# An antibody Fv against a Tropheryma whipplei Fe-S metabolism protein

A tyrosine on a helix, approached by both antibody chains at once, was the landmark of the binding site. It belonged to the target, the Fe-S metabolism associated domain-containing protein of Tropheryma whipplei. All structures and binding outcomes described here were computed by a predictive model, and none was measured.

Target sequence: MTSALEKIRDDFIAIPEGERLNLLLYFSDSLPPLPDHASSLVNREVPECQSPLSFLLEVKENRVYIWAYAPKEAPTTRGFASIVVQGIYGETVENALGVPSDFPLTLGLTRLVSPLRLRGMSAFIARVKAML

Starting Fv: VH: EVQLVESGGGLVQPGGSLRLSCAASEFTFSLALYSWVRQAPGKGLEWVSVIDRMGYPKYADSVKGRFTISRDSSKNTLYLQMNSLRAEDTAVYYCARQELPSGMDYWGQGTLVTVSS VL: DIQMTQPPSPLFASVGDRVTITCRASQSVLKFLAWYQQKPGKAPKLLIYKASSLQSGVPSRFSGSGSETEFTLTISSLQPDDFATYYCQQYRGRRFTFGQGTKVEIK

The predicted pose of the binder on its target:
Amino acid sequence: MTSALEKIRDDFIAIPEGERLNLLLYFSDSLPPLPDHASSLVNREVPECQSPLSFLLEVKENRVYIWAYAPKEAPTTRGFASIVVQGIYGETVENALGVPSDFPLTLGLTRLVSPLRLRGMSAFIARVKAML
Amino acid sequence: EVQLVESGGGLVQPGGSLRLSCAASEFTFSLALYSWVRQAPGKGLEWVSVIDRMGYPKYADSVKGRFTISRDSSKNTLYLQMNSLRAEDTAVYYCARQELPSGMDYWGQGTLVTVSS
Amino acid sequence: DIQMTQPPSPLFASVGDRVTITCRASQSVLKFLAWYQQKPGKAPKLLIYKASSLQSGVPSRFSGSGSETEFTLTISSLQPDDFATYYCQQYRGRRFTFGQGTKVEIK
Repeated sequence: MTSALEKIRDDFIAIPEGERLNLLLYFSDSLPPLPDHASSLVNREVPECQSPLSFLLEVKENRVYIWAYAPKEAPTTRGFASIVVQGIYGETVENALGVPSDFPLTLGLTRLVSPLRLRGMSAFIARVKAML
Repeated sequence: EVQLVESGGGLVQPGGSLRLSCAASEFTFSLALYSWVRQAPGKGLEWVSVIDRMGYPKYADSVKGRFTISRDSSKNTLYLQMNSLRAEDTAVYYCARQELPSGMDYWGQGTLVTVSS
Repeated sequence: DIQMTQPPSPLFASVGDRVTITCRASQSVLKFLAWYQQKPGKAPKLLIYKASSLQSGVPSRFSGSGSETEFTLTISSLQPDDFATYYCQQYRGRRFTFGQGTKVEIK
């Protein structure tokens, strides 16, 4: 587990359930762009997601650097992608491997976001960890 | 606990350049955003720029194209490169840190920049 | 950019008064609104974040309310330490803006 993802989980749980989608949309609006050197990295798709999702990843000095792309028309997918990217970026390989693949289920969104979308995000995390 | 210390302020002529630094006691890989916020003498707070942990910046329109925010994680330091300075850039410059989704909970003491002929 | 409007300074009040300061956004900021207190010669201090969440160490006489475009900071019983300038600040997304500030002065 990374300290950044723990903080995000705690922030979601600490707010009323009715406000959790707003926090997800905040992360959606905050998805960082792809890096300038994106063309030197292998683009990887996450076909388990209903909406388009792809990511770039590199490991340097035992730390994970990750970026994601999702279209603005898919704000839920973008929000989760933003959480995963911002939560893992710059973390050690060991800490990133310690992230449970079912982390999206821990955000208290099961009544607000379909199970299929949450499973797609779990698959995204599993694919990230498979590259480490 | 995060401590922030700005430096690099001073007197500069219009059109000149100056680089501000903000030393952080720790520069963790958390969800921190680091901002520069300025305050002209006797005036209110004005947000200048922000940078995230991935190095992606945003700028207020008043400084876009003239100022560049950057960070060096190996030195726990945030920078603001200020070019083409104008009299209206005269202010105390603060660095501030926030952890999403909170507000700016850590602030430095400020460093004064004076742009005057 | 999202513009933030506060009441003009100064706002005159006496110790013990209930003080309210409003903040209006030109567009919805959802609940991503913070309130800061600043005293002369000092850096700002965070009071409220997410419109209504009290920052650790801030006295409970401070409270925040509102969402979208209309927000209020309330001081339930003004204390001598509360004479200061108060700023609202939106942080929806990554292009932030502050209100112009409201100075609370002794009546």

Numbering ran sequentially along each chain, with antibody residues marked VH or VL and target residues left without a chain label. In the starting model, the landmark Tyr26 met VH Leu100 and VL Phe32. VH Leu31 lay against Ile8, and VH Pro101 against Asp11 and Leu23. CDR-H2 covered the target loops around Pro32 and Tyr89. VL Lys31 and VL Arg92 formed salt bridges with Glu19 and Asp29, respectively, and VL Arg94 hydrogen-bonded to Gln86.

In each round, a script mutated the best design so far, called the incumbent, and the variant was compared with it.

## The Glu91 loop and the helical face

Round 1 combined VH R53I with VL F32L and was predicted to weaken binding greatly. VH Arg53 had hydrogen-bonded to the backbone of Gln86 and Tyr89 and formed a salt bridge with Glu91, none of which an isoleucine side chain could do. VL Phe32 had offered Tyr26 an aromatic ring, which leucine lacked. The variant could not be placed reliably on the target, so these losses were inferred from chemistry, and neither mutation could be blamed alone.

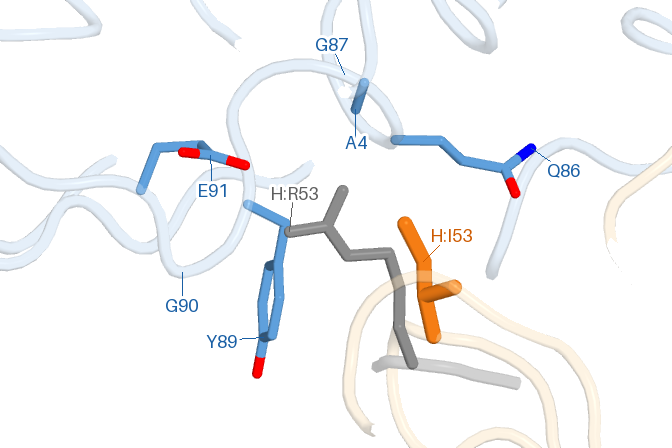
VH R53I is laid onto the earlier design's pose, with the old side chain in gray, the new one in orange, and target residues including Gln86, Tyr89 and Glu91 in blue. Here and below, any dashes link polar atoms that lie close in one sampled model; some don't hold up in repeat predictions, and the text doesn't count them.

In round 2, VL F32Q alone was disfavored by the calculation. The ring that had rested against Tyr26 gave way to a flexible, polar amide. No trustworthy pose emerged, but the result suggested that this position needed a broad nonpolar surface to cover the tyrosine.

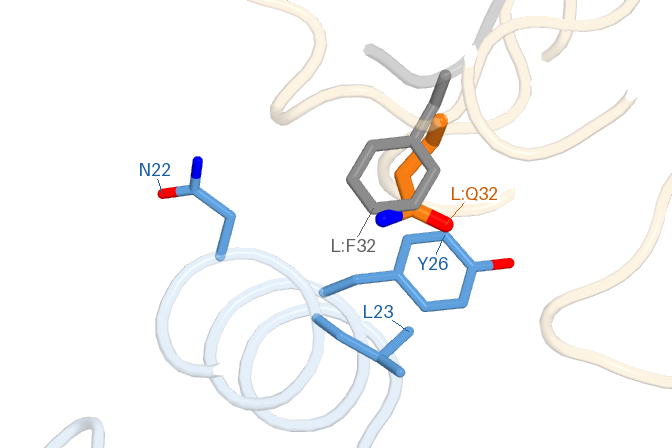
VL F32Q is shown beside target Asn22, Leu23 and Tyr26.

Round 3 introduced VH L31Y, which was expected to reduce affinity. The leucine had made an aliphatic contact with Ile8. A longer, rigid ring tipped with a hydroxyl may have fitted that space poorly, although the variant's position was too uncertain to show a clash.

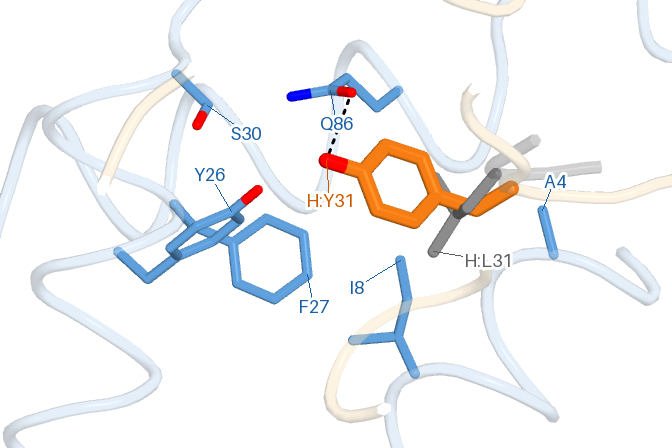
VH L31Y appears among target residues including Ala4, Ile8 and Phe27.

## CDR-H2 and its neighboring loops

Round 4 paired VH R53L with VH L100F, and the calculation strongly disfavored the result. A hydrocarbon again replaced the arginine that had bonded to the Glu91 loop, while a bulkier ring replaced the leucine against Tyr26. With no dependable pose, the loss of polar bonds could not be separated from possible crowding at the tyrosine.

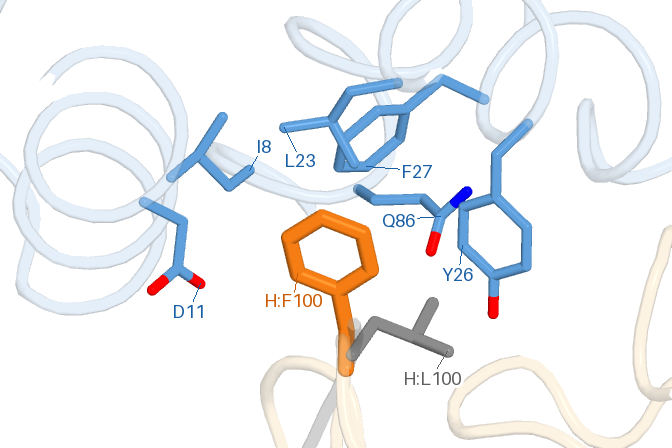
VH L100F is shown with target residues including Leu23, Tyr26 and Phe27.

For round 5, VH L33Q and VH D52P together were predicted to weaken binding sharply. VH Leu33 had only grazed Tyr26, and VH Asp52 had only grazed Pro32, so the old contacts explained little, and the new ones could not be modelled with confidence. Because proline restricts the backbone and lacks an amide hydrogen, one possibility was a distortion of the loop carrying VH Arg53.

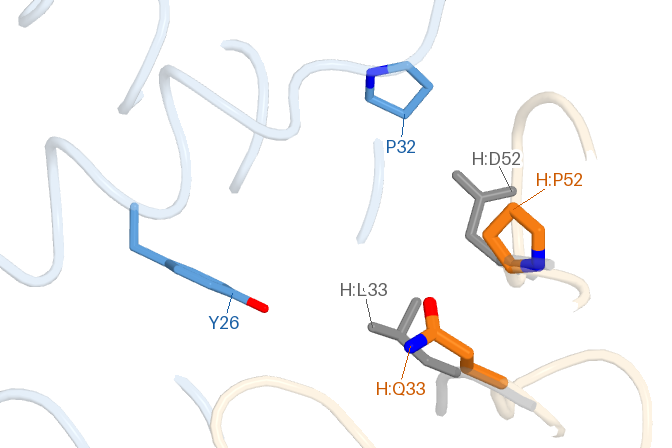
VH D52P and VH L33Q are drawn with target Tyr26 and Pro32.

Round 6 tested VH R53N with VH Y56P and was expected to reduce affinity greatly. Asparagine could form hydrogen bonds, but it lacked the reach and charge that had paired arginine with Glu91. Proline removed the ring lying on Pro33 and may also have bent CDR-H2. Both readings remained tentative, since the model found no convincing placement. The starting design was still the incumbent.

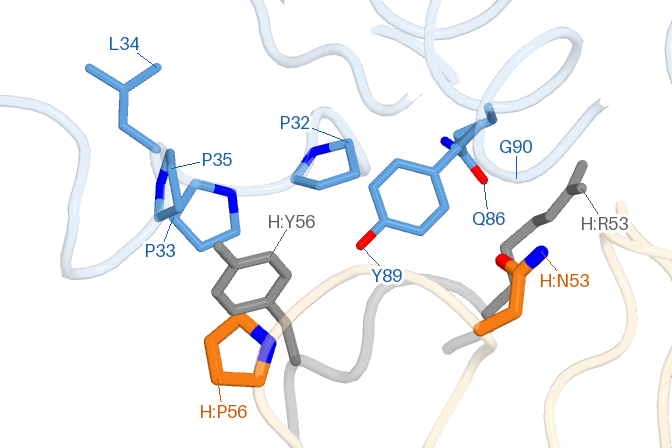
VH R53N and VH Y56P appear with target residues including Pro32, Pro33, Gln86 and Tyr89.

## Tyr26 and the edges of the site

In round 7, VH F29Y with VH L100V was predicted to strengthen binding greatly. VH Val100 kept the contact with Tyr26 that leucine had made. VH Phe29 had had no persistent partner on the target, and its replacement merely brushed Ser3 and Arg63. Elsewhere, VL Leu30 gained a contact with Asn22. The shorter, beta-branched valine may have let the Fv settle better against the helix, but these modest changes did not establish which mutation mattered. Both were carried forward in the new incumbent.

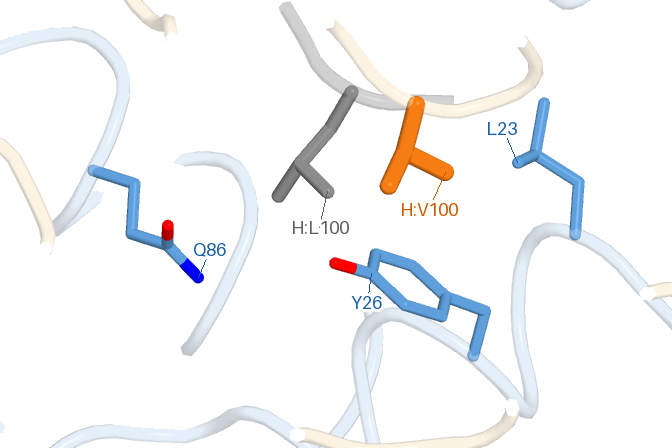
VH L100V is shown with target Leu23, Tyr26 and Gln86.

Round 8, VL K31I, left predicted binding about the same. The lysine had both lain against Glu19 and formed a salt bridge with it, whereas isoleucine kept only the packing. The charge pair apparently added little on balance, as often happens where water competes for charged groups. The incumbent was retained.

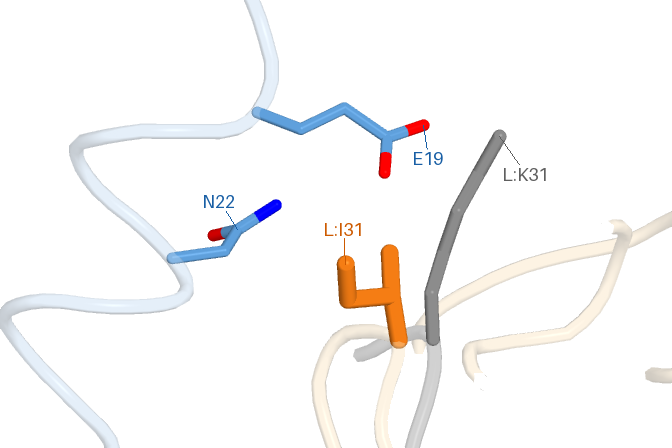
VL K31I is drawn beside target Glu19 and Asn22.

Round 9 made the mutation VH Y56K, which the calculation disfavored. Lysine still touched Pro33, as tyrosine had, but the VH Arg53 salt bridge to Glu91, the VL Leu30 contact with Asn22 and the VL Arg94 hydrogen bond to Gln86 disappeared. Aromatic rings stack well on proline, and this one may have helped to orient the whole Fv. The tyrosine stayed.

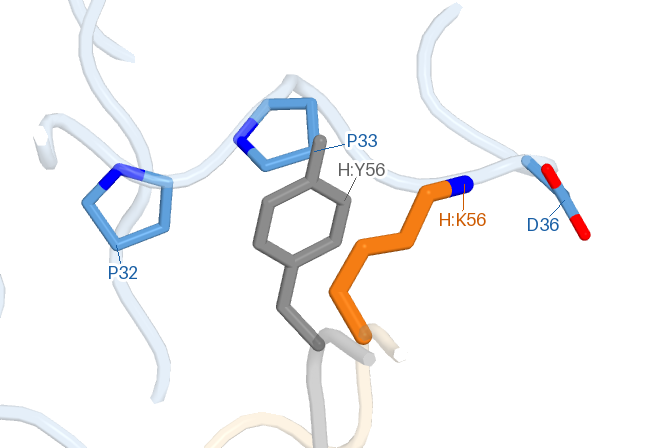
VH Y56K appears with target Pro32, Pro33 and Asp36.

## CDR-L1 and CDR-H3 around Leu23

Round 10 brought together VL F32W and VL F96I and was expected to enhance affinity. VL Phe32 had contacted Asn22 and Tyr26 in the incumbent, and the larger indole reached Leu23 as well. VL position 96 had no consistent target contact before or after, though an indirect contribution remained possible.

The surrounding contacts also shifted. Glu19 exchanged its salt bridge with VL Lys31 for one with VL Lys50, VL Leu30 left Asn22, and VL Arg94 gained a hydrogen bond to Tyr26 and a contact with Ser30. Wider aromatic coverage was a plausible reason for the gain, and the double mutant became the incumbent.

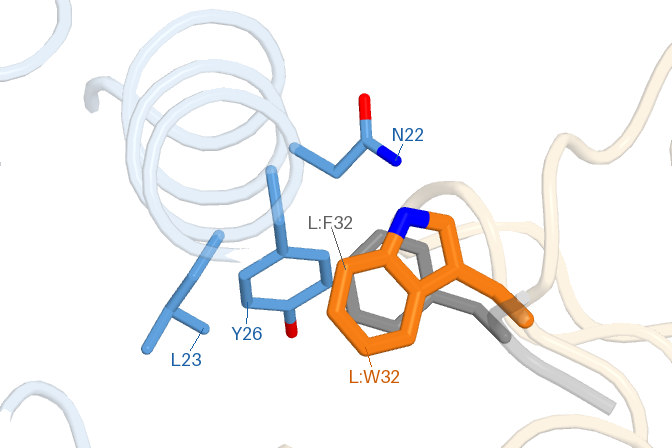
VL F32W is shown with target Asn22, Leu23 and Tyr26.

In round 11, the combination of VH L33Y and VH P101Y was predicted to weaken binding. VH position 33 remained marginal, skimming Tyr26 and now also Gln86. VH Tyr101 gave up the proline's contact with Asp11 and lay against Leu23 and Tyr26. VH Leu31 gained Ala4 and VH Val100 gained Phe27, but VH Met54 lost its contact with Gln86, VL Lys50 its salt bridge to Glu19, and VL Arg94 its hydrogen bond to Tyr26. The added packing seemed not to repay these losses, and the variant was set aside.

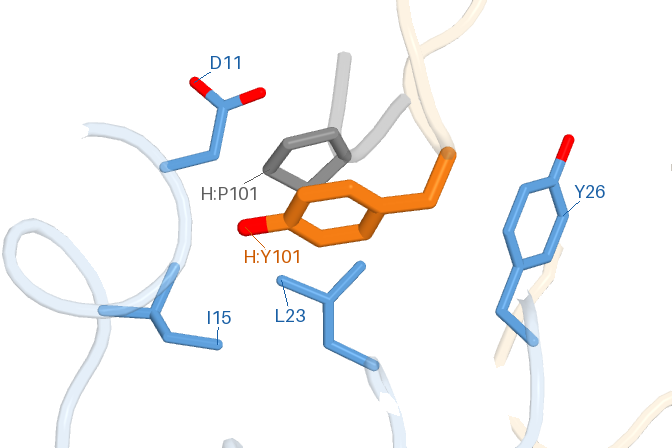
VH P101Y is drawn with target Asp11, Ile15, Leu23 and Tyr26.

Round 12 joined VH P101Y to VL W32E and was likewise disfavored. VH Tyr101 again traded Asp11 for Leu23 and Tyr26, while VL Glu32 kept only Tyr26 among the tryptophan's partners. The Ala4 and Phe27 contacts appeared again, Glu19 returned from VL Lys50 to VL Lys31, and VL Arg94 lost its bond to Tyr26. The recurring pattern suggested that compact, rigid proline suited CDR-H3 better, although VH P101Y was not tested alone. The incumbent stood.

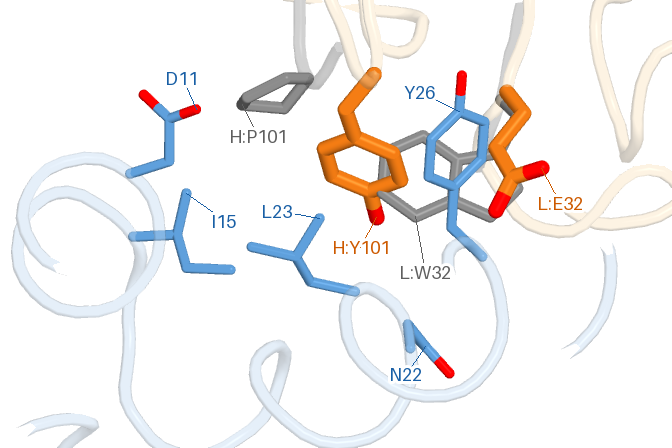
VH P101Y and VL W32E appear with target residues including Asp11, Asn22, Leu23 and Tyr26.

## The CDR-H2 turn and the contacts at Ile8 and Glu19

Round 13 tested VH G55D, and the calculation favored it. Neither glycine nor aspartate held a stable contact with the target, so the contacts did not explain the gain. Replacing a flexible glycine may have steadied the loop between VH Met54 and VH Tyr56. The mutation was carried forward.

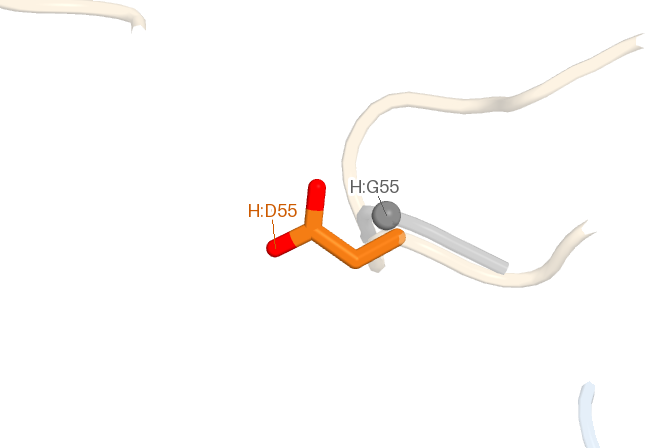
VH G55D is shown with no target residue close enough to be drawn.

Round 14 combined VH L31I with VL K31I and was predicted to strengthen binding. VH Leu31 had touched Ala4, Ile8 and Gln86, whereas isoleucine rested on the wholly hydrophobic pair Ile8 and Phe27. VL Lys31, salt-bridged to Glu19 in the model of this incumbent, gave way to an isoleucine lying against Glu19 and Asn22. The VL Arg94 hydrogen bond to Tyr26 was lost, so that bond was evidently dispensable. The neutral result for VL K31I in round 8 pointed toward the VH mutation, but the background had changed since then, and the credit could not be assigned. Both were kept.

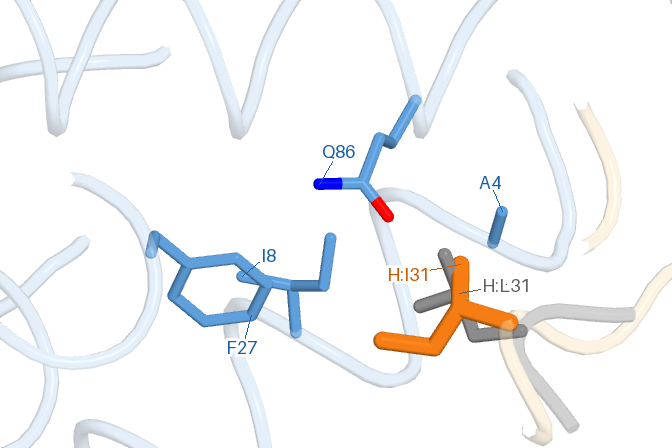
VH L31I is drawn with target Ala4, Ile8, Phe27 and Gln86.

## The interface as a whole

The round 14 design was the best overall, with a confidently modelled interface and much stronger predicted binding than the start. It carried F29Y, L31I, G55D and L100V in VH, and K31I, F32W and F96I in VL.

Final Fv: VH: EVQLVESGGGLVQPGGSLRLSCAASEFTYSIALYSWVRQAPGKGLEWVSVIDRMDYPKYADSVKGRFTISRDSSKNTLYLQMNSLRAEDTAVYYCARQEVPSGMDYWGQGTLVTVSS VL: DIQMTQPPSPLFASVGDRVTITCRASQSVLIWLAWYQQKPGKAPKLLIYKASSLQSGVPSRFSGSGSETEFTLTISSLQPDDFATYYCQQYRGRRITFGQGTKVEIK

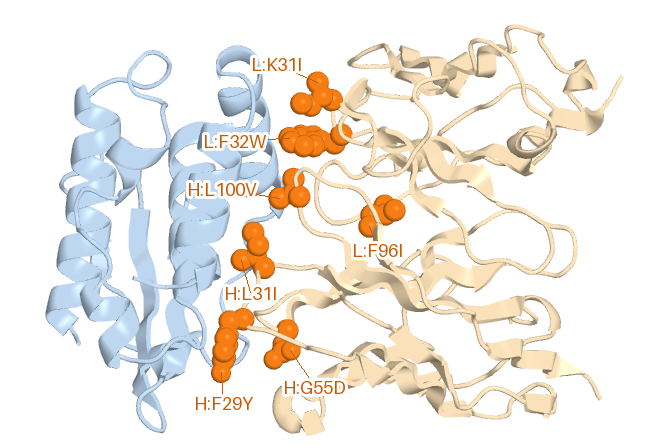
The final complex is shown with the target in pale blue, the Fv in pale orange, and side chains that differ from the start as orange spheres.

On the helical face, the predictions favored designs with a large aromatic residue at VL 32, spanning Asn22, Leu23 and Tyr26. Alongside it they favored compact, branched hydrophobic residues at VH 31, against Ile8 and Phe27, and at VH 100, against Leu23, Tyr26 and Phe27, with VH Pro101 retained beside Asp11. Most of these preferences rested on paired mutations.

At the target loops, the favored designs kept VH Arg53 for its backbone hydrogen bonds and its salt bridge to Glu91, and an aromatic ring at VH 56 over Pro32 and Pro33. Aspartate was preferred to glycine at VH 55. VH Met54 nestled among Pro32, Trp67, Val85, Gln86 and Tyr89, while VL Lys50, VL Arg92 and VL Arg94 supplied polar partners for Glu19, Asp29 and Gln86, though none of these antibody residues was varied. VL 31 did not need a charge.

The calculation disfavored variants that removed VH Arg53, put proline into CDR-H2, placed lysine at VH 56, made VL 32 small or polar, or brought bulky rings to VH 31, VH 100 or VH 101.